User: The target is coenzyme PQQ synthesis protein D (PqqD) from Demequina: MIPDDALVTATWDDLIERDGQALALSGNDVSLLSELATAAVLFCAEGDATVSAIAAHLEELFGAPEGADTSAAVREVLTTLQNRGVVSITG
The starting antibody Fv is: VH: QVQLQQPGAELVKPGASVRLSCKASGYTPKSNRRYWVRQRPGQGLQSIGGILTYNDDTNFNERFKTKATLTVDKSSSIAYLQLNSLTSEDSAVYYCTRKQITLTGGIKEYWGQGTLVTVSA VL: DIQMTQTTSSLSASLGDRVTISCRASQDFGNNLNWYQQKPDGTVKLLIYYVSNLESGVSSRFSGSGSGTDYSLTIKNLEQEDIATYFCQQDVNGQWTFGGGTKLEIK

Structure prediction before any mutation:
Amino acid sequence: MIPDDALVTATWDDLIERDGQALALSGNDVSLLSELATAAVLFCAEGDATVSAIAAHLEELFGAPEGADTSAAVREVLTTLQNRGVVSITG
Amino acid sequence: QVQLQQPGAELVKPGASVRLSCKASGYTPKSNRRYWVRQRPGQGLQSIGGILTYNDDTNFNERFKTKATLTVDKSSSIAYLQLNSLTSEDSAVYYCTRKQITLTGGIKEYWGQGTLVTVSA
Amino acid sequence: DIQMTQTTSSLSASLGDRVTISCRASQDFGNNLNWYQQKPDGTVKLLIYYVSNLESGVSSRFSGSGSGTDYSLTIKNLEQEDIATYFCQQDVNGQWTFGGGTKLEIK
Repeated sequence: MIPDDALVTATWDDLIERDGQALALSGNDVSLLSELATAAVLFCAEGDATVSAIAAHLEELFGAPEGADTSAAVREVLTTLQNRGVVSITG
Repeated sequence: QVQLQQPGAELVKPGASVRLSCKASGYTPKSNRRYWVRQRPGQGLQSIGGILTYNDDTNFNERFKTKATLTVDKSSSIAYLQLNSLTSEDSAVYYCTRKQITLTGGIKEYWGQGTLVTVSA
Repeated sequence: DIQMTQTTSSLSASLGDRVTISCRASQDFGNNLNWYQQKPDGTVKLLIYYVSNLESGVSSRFSGSGSGTDYSLTIKNLEQEDIATYFCQQDVNGQWTFGGGTKLEIK
């Protein structure tokens, strides 16, 4: 499980954003990011961020249904981004 | 619960412009999409376009590209549809909507009751 | 150009019946296919998103299915409250296109 204080660093080579979604280039891989993933990546583009800071940002933008496991949803987004080479998670 | 409030009716003359308002109240996360849909008498639903409130990106169905302008006042959570050069063909009910994704991947979508616009000759 | 066709414009059924409303896309635009209910008083609400997901608070009597160009909405055990017009809708990168609607009446 990724710690809340783990640091997330942007590692994409190029990014094109339109209509709330981004295309990210990392090496030879091109990824179309979800709206949630795009918001996370754009937040990290302004500087490295902790997992907890990213979660707070996403919750402010999209909200969470009462009783939802928002921590699990955010970690799934970040894991997918790391697997695609778009971010690096250390900590 | 989110509610969308629209004026009930507008009476306008041909050639005029009108600006329709749609106020969202209740819990309103900052990033959502506001769509406008019209329904002429006896006809189905016809999408006009939408705006993403986070960055004001808009999209329009082609036939409305020069007829309509979409804006949002983020501090008041009011979406606006401006319609120009009105003709009798623009007489319709105009619905506003608010669509948002949630952190858990679901969709929440809300509709106003509609504004009846009458363009009288 | 996106076209959504609902061939049946009007449908009459009895309380307790099961009905299926069909929708065809002009080509395969993906799975962002949604269903809406418009009550006689004009009230519109989303019933189903992404082909088969029920919106919160929508009765499990409603279900959606389909893929490619062919989609359907099924209503089981019709109730009086189901009198409405049903629209399919395709969302392609934020651009919405509705079908012509199917008006459901109960005998």
How does it sit?

Model: The structures and effects here are all computed, with nothing measured in a lab. Residues marked HC (heavy chain) or LC (light chain) are the antibody's, numbered sequentially along each chain; unmarked ones are the target's.

HC Pro29, HC Lys30, HC Ser31 and HC Tyr54 gather around a helix end at Leu61 and Phe62, with HC Lys30 pairing with Glu60. HC Arg33 forms salt bridges to Asp19 and Glu35, and HC Asp57 hydrogen-bonds to Asp19's backbone. From CDR-H3, HC Ile101 meets Glu35, while HC Leu103 rests on Leu58 and Thr70.

User: What happens in the first trial, HC P29H + R33P + Y54W?

Model: It ranks far lower. No reliable pose emerges, so the cause is uncertain, but proline cannot replace HC Arg33's salt bridges, and the other mutations alter residues lying against Leu61 and Phe62.

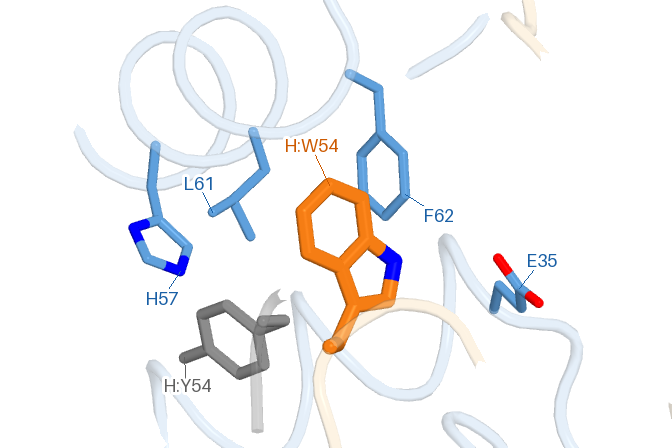
HC Y54W overlaid on the earlier pose near Glu35, His57, Leu61 and Phe62, with the old side chain gray, the new orange and the target blue. Each close-up shows one of several predicted models, with close polar atoms joined by dashes; the discussion ignores those that don't recur across predictions.

User: And HC Y27G + R33F?

Model: This is a poorer predicted binder, again without a dependable pose. HC Tyr27 has no steady contact to lose, so removing the charge facing Asp19 and Glu35 is a plausible cause.

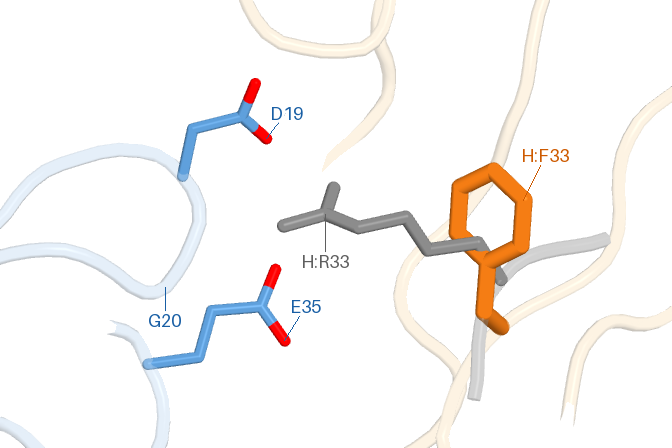
HC R33F overlaid on the earlier pose near Asp19, Gly20 and Glu35.

User: What about HC S31R + R33W + Y54F + D57F?

Model: It ranks about level with the start. In a shifted pose, HC Arg31 takes over the Glu35 salt bridge and HC Trp33 hydrogen-bonds to Glu35, perhaps compensating for the lost arginine. HC Phe57 lies against Asp19, and HC Phe54 still covers Leu61.

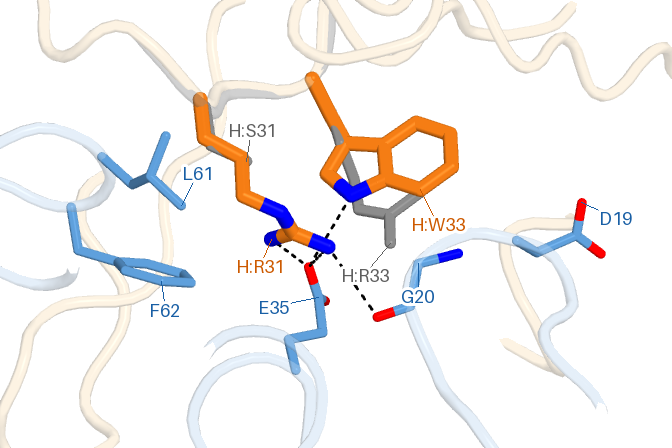
HC S31R + R33W with Asp19, Gly20, Glu35, Leu61 and Phe62.

User: HC S31L + L52F + T102G?

Model: These are predicted to diminish binding. HC Ser31 sits against Leu61 and Phe62, while the other original residues only graze the target. Without a trustworthy new pose, contacts cannot explain the drop.

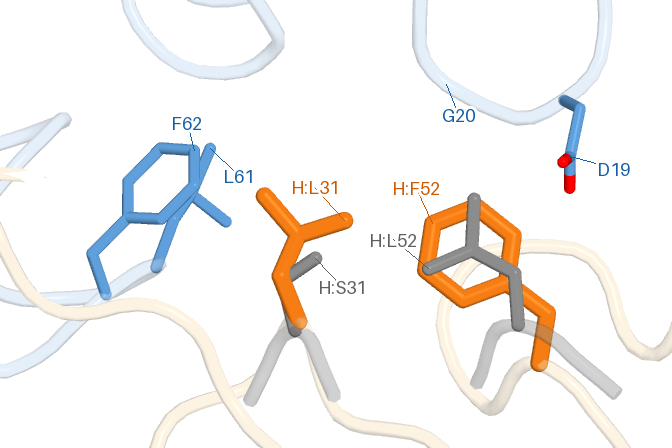
HC S31L + L52F with Asp19, Gly20, Leu61 and Phe62.

User: How does HC Y27Q + Q100Y + LC N93S fare?

Model: Predicted binding is essentially unchanged. The pose shifts and HC Asn59 gains a hydrogen bond to Asp19, but the mutated positions make at most glancing contact, before or after.

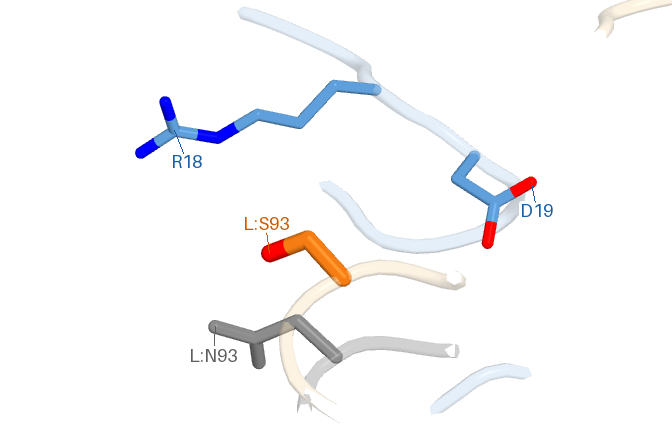
LC N93S beside Arg18 and Asp19.

User: And HC S31D + D57K + L103M + T104S?

Model: The variant ranks lower, and its pose is unresolved. HC Asp31 would put negative charge near Glu35, which may be unfavorable, though the residues contacting Asp19 and Leu58 change too.

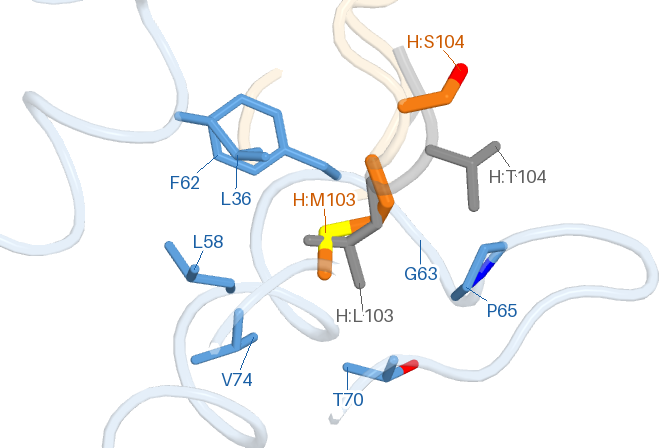
HC L103M + T104S with Leu36, Leu58, Phe62, Gly63, Pro65, Thr70 and Val74.

User: What about HC S31Y + L52Y + N55Y?

Model: This is a better predicted binder and becomes the best design so far. With the pose shifted, HC Tyr31 keeps serine's backbone bond to Leu61 and also reaches Glu35 with a hydrogen bond. A ring with a polar tip seems suited to this partly greasy, partly acidic spot. HC Tyr52 now lies against Asp19 and Gly20, and HC Tyr55 against Gly20 and Leu42, so the credit cannot be divided.

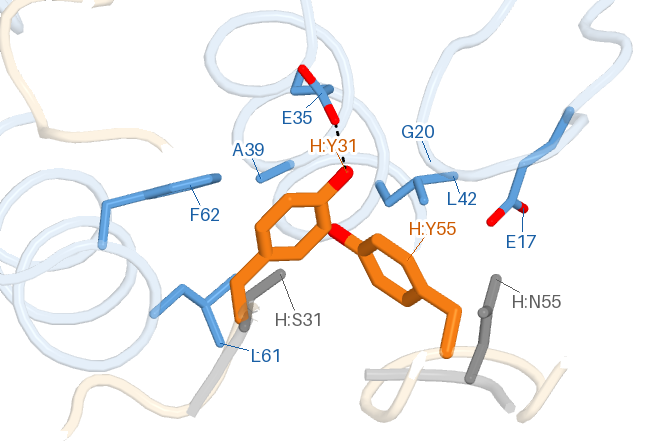
HC S31Y + N55Y with Glu17, Gly20, Glu35, Ala39, Leu42, Leu61 and Phe62.

User: From there, HC Y52L + LC N93F?

Model: The pair is predicted to boost binding greatly and is carried forward. The restored HC Leu52 only skims Asp19 and Gly20, and LC Phe93 brushes Asp19 and Gln21. Elsewhere, Asp19 gains a salt bridge from HC Arg33 and a backbone hydrogen bond involving LC Gly94. Better seating of this target loop may contribute, since the mutated residues' own contacts explain little.

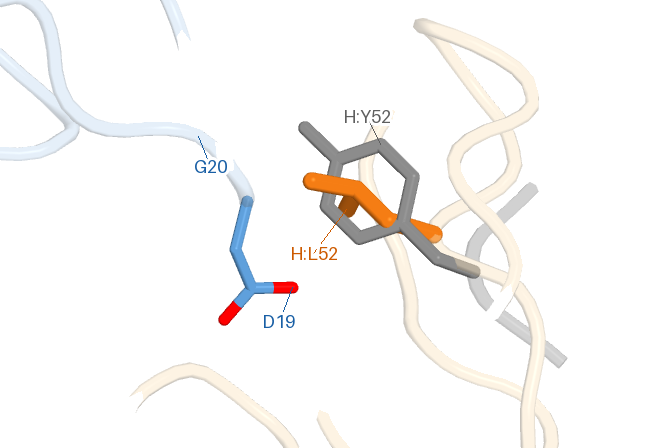
HC Y52L beside Asp19 and Gly20.

User: Next, HC Y55L + I101V + L103I + LC N32Y?

Model: It ranks higher, making it the best design so far. LC Tyr32, at a previously idle position, lies against Leu32 and Ser34 and hydrogen-bonds to their backbones. HC Ile103 trades Phe62 and Pro65 for Val74. HC Leu55 gives up Gly20 and Leu42, and HC Val101 leaves Glu35, which gains a salt bridge from HC Lys99. HC Thr104 also meets Ala73, and LC Phe93 meets Arg18. The wider grip plausibly outweighs the losses.

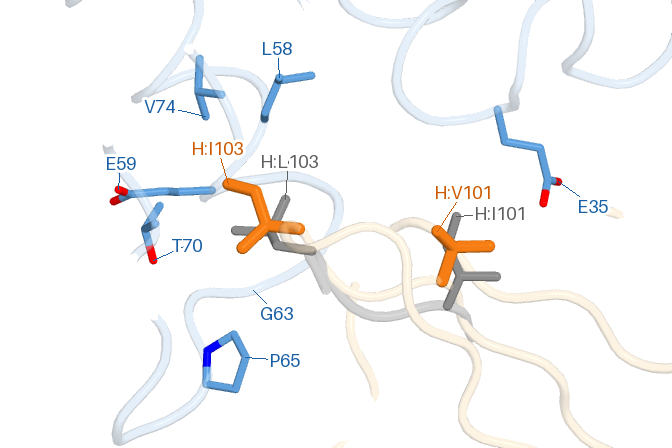
HC L103I + I101V with Glu35, Leu58, Glu59, Gly63, Pro65, Thr70 and Val74.

User: What does HC Y31A + R33I + I103L + LC F93Y do?

Model: It is predicted to destabilize the complex sharply. HC Ala31 cannot reach Glu35, and HC Ile33 loses the salt bridges to Asp19 and Glu35, which probably leaves these acids short of partners. HC Leu103 leaves Val74, and LC Tyr93 leaves Arg18.

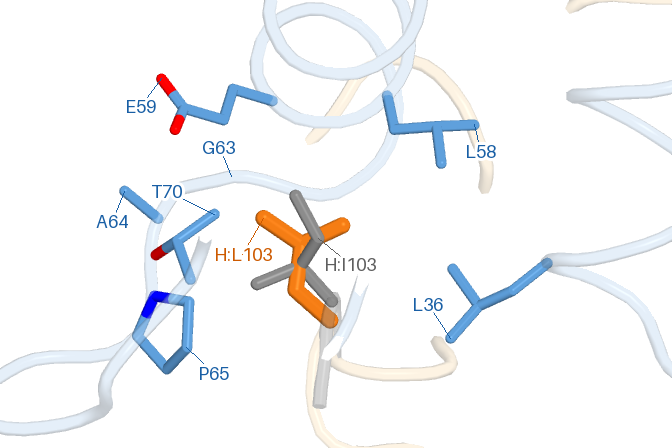
HC I103L with Leu36, Leu58, Glu59, Gly63, Ala64, Pro65 and Thr70.

User: And HC Y54G + I103T + LC F29I + F93Y?

Model: This is a much poorer predicted binder, in a different pose. HC Gly54 no longer covers Leu61, HC Thr103 ends up near Ile16 and Leu23, and neither LC residue holds steady contact. Losing hydrophobic bulk may unseat the antibody.

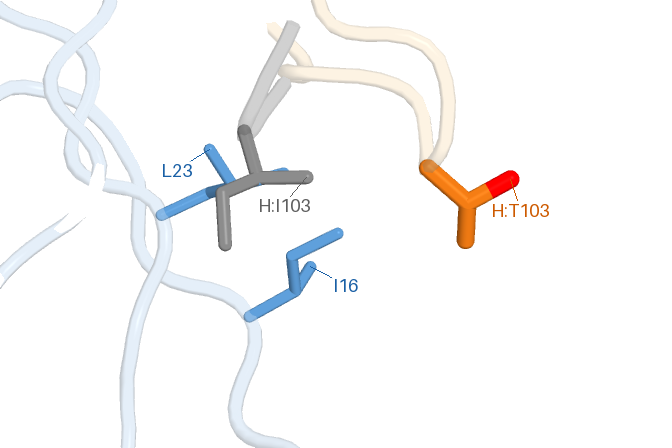
HC I103T near Ile16 and Leu23, with the old binder overlaid on the new pose.

User: HC Y27R + Y54F + D57L + I103R?

Model: It ranks much lower. HC Arg103 hydrogen-bonds to Thr70 but abandons Leu58 and Val74, suggesting that charge suits this patch poorly. HC Phe54 keeps Leu61, and HC Arg27 makes no steady contact. HC Leu57 removes a like charge near Glu17 and Asp19 without rescuing the variant.

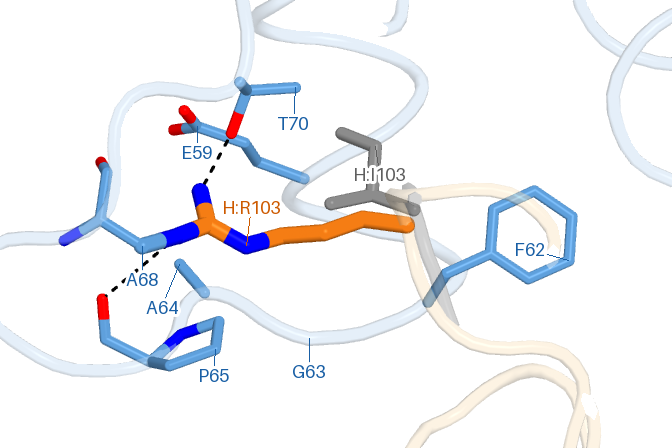
HC I103R with Glu59, Phe62, Gly63, Ala64, Pro65, Ala68 and Thr70.

User: How about HC Y27L + LC V92H?

Model: Predicted binding is greatly diminished. The original residues only graze the target and their replacements make no steady contact, which hardly explains the drop. The effect may be indirect, as CDR-H3 loses contacts with Glu35, Phe62 and Ala73.

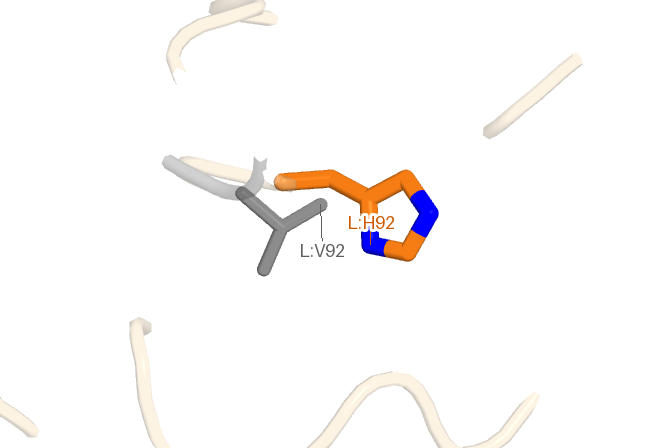
LC V92H, with the old binder overlaid on the new pose and no target residue close enough to draw.

User: And HC Y31M + LC G94S?

Model: The result is a far poorer predicted binder. HC Met31 keeps Leu61 and Phe62 but lacks tyrosine's hydrogen bonds to Gly20 and Glu35, so hydrophobic bulk alone seems insufficient. LC Ser94 bonds to Asp19, yet the HC Lys99 salt bridge disappears. Either mutation could be responsible.

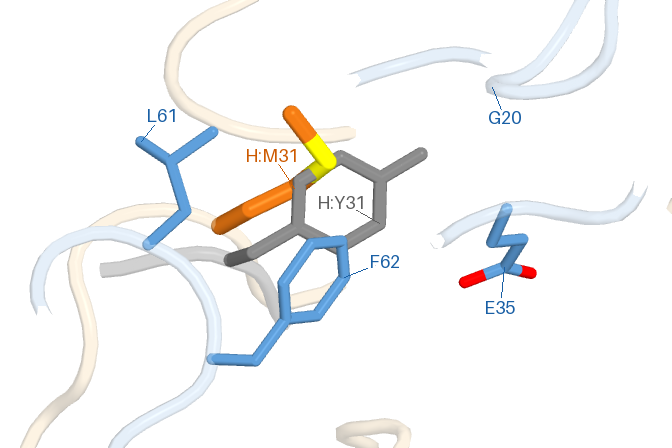
HC Y31M with Gly20, Glu35, Leu61 and Phe62.

User: What about HC L52Q + LC F93D + G94A?

Model: A large destabilization of the complex is predicted. LC Asp93 gives up phenylalanine's packing against Arg18, Gln21 and Leu32 and, like LC Ala94, merely brushes Arg18. HC Gln52 meets Gly20, but Glu35 loses its salt bridges to HC Arg33 and HC Lys99.

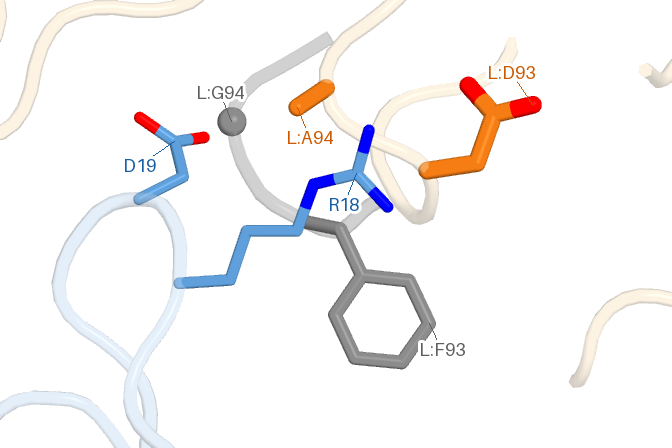
LC F93D + G94A near Arg18 and Asp19, with the old binder overlaid on the new pose.

User: And LC F93L + G94S?

Model: This ranks far lower. LC Leu93 only skims Asp19 and Gln21, while LC Ser94 again bonds to Asp19 as the HC Lys99 salt bridge is lost. The ring may matter, or glycine's flexibility may; the pair does not separate them.

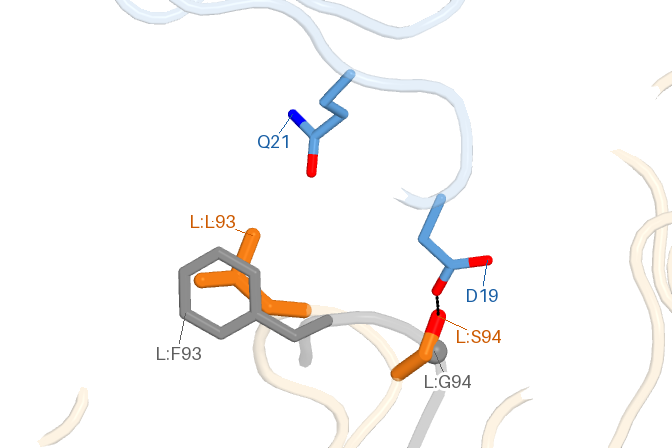
LC F93L + G94S near Asp19 and Gln21, with the old binder overlaid on the new pose.

User: Which design is best overall?

Model: The one carrying HC S31Y + N55L + I101V + L103I + LC N32Y + N93F. It ranks far above the start, with a confidently predicted interface.
Its sequence is: VH: QVQLQQPGAELVKPGASVRLSCKASGYTPKYNRRYWVRQRPGQGLQSIGGILTYLDDTNFNERFKTKATLTVDKSSSIAYLQLNSLTSEDSAVYYCTRKQVTITGGIKEYWGQGTLVTVSA VL: DIQMTQTTSSLSASLGDRVTISCRASQDFGNYLNWYQQKPDGTVKLLIYYVSNLESGVSSRFSGSGSGTDYSLTIKNLEQEDIATYFCQQDVFGQWTFGGGTKLEIK

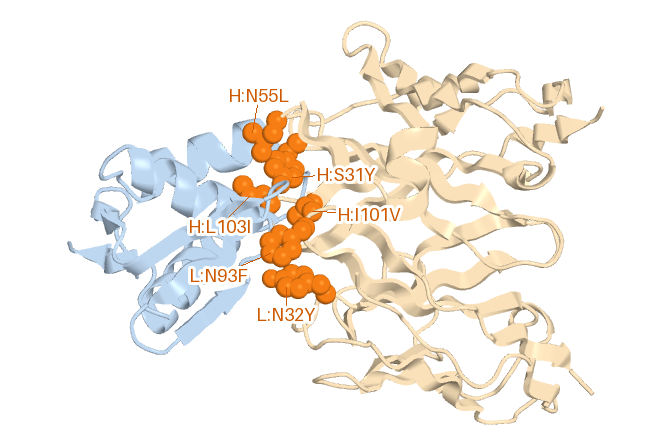
The whole final complex, target pale blue and binder pale orange, with side chains that differ from the start as orange spheres.

User: What does this target want from a binder?

Model: The predictions favor positive partners for its acids: HC Arg33 for Asp19 and Glu35, HC Lys99 for Glu35, and HC Lys30 for Glu60. HC Tyr31 links Glu35 to Leu61 and Phe62, suggesting that this position needs both reach and a polar tip. Hydrophobic surfaces suit an aromatic HC 54 on Leu61, HC Val101 on Phe62, and HC Ile103 against Leu58 and Val74. LC Tyr32 and LC Phe93 extend the interface across Arg18, Gln21, Leu32 and Ser34.

Since mutations come in groups, individual preferences remain inferences. The predictions disfavor leaving Glu35 without partners, putting polar or charged residues at HC 103, replacing LC Phe93 or enlarging LC Gly94. Even lightly touching positions such as HC 27 and LC 92 are not necessarily free to change.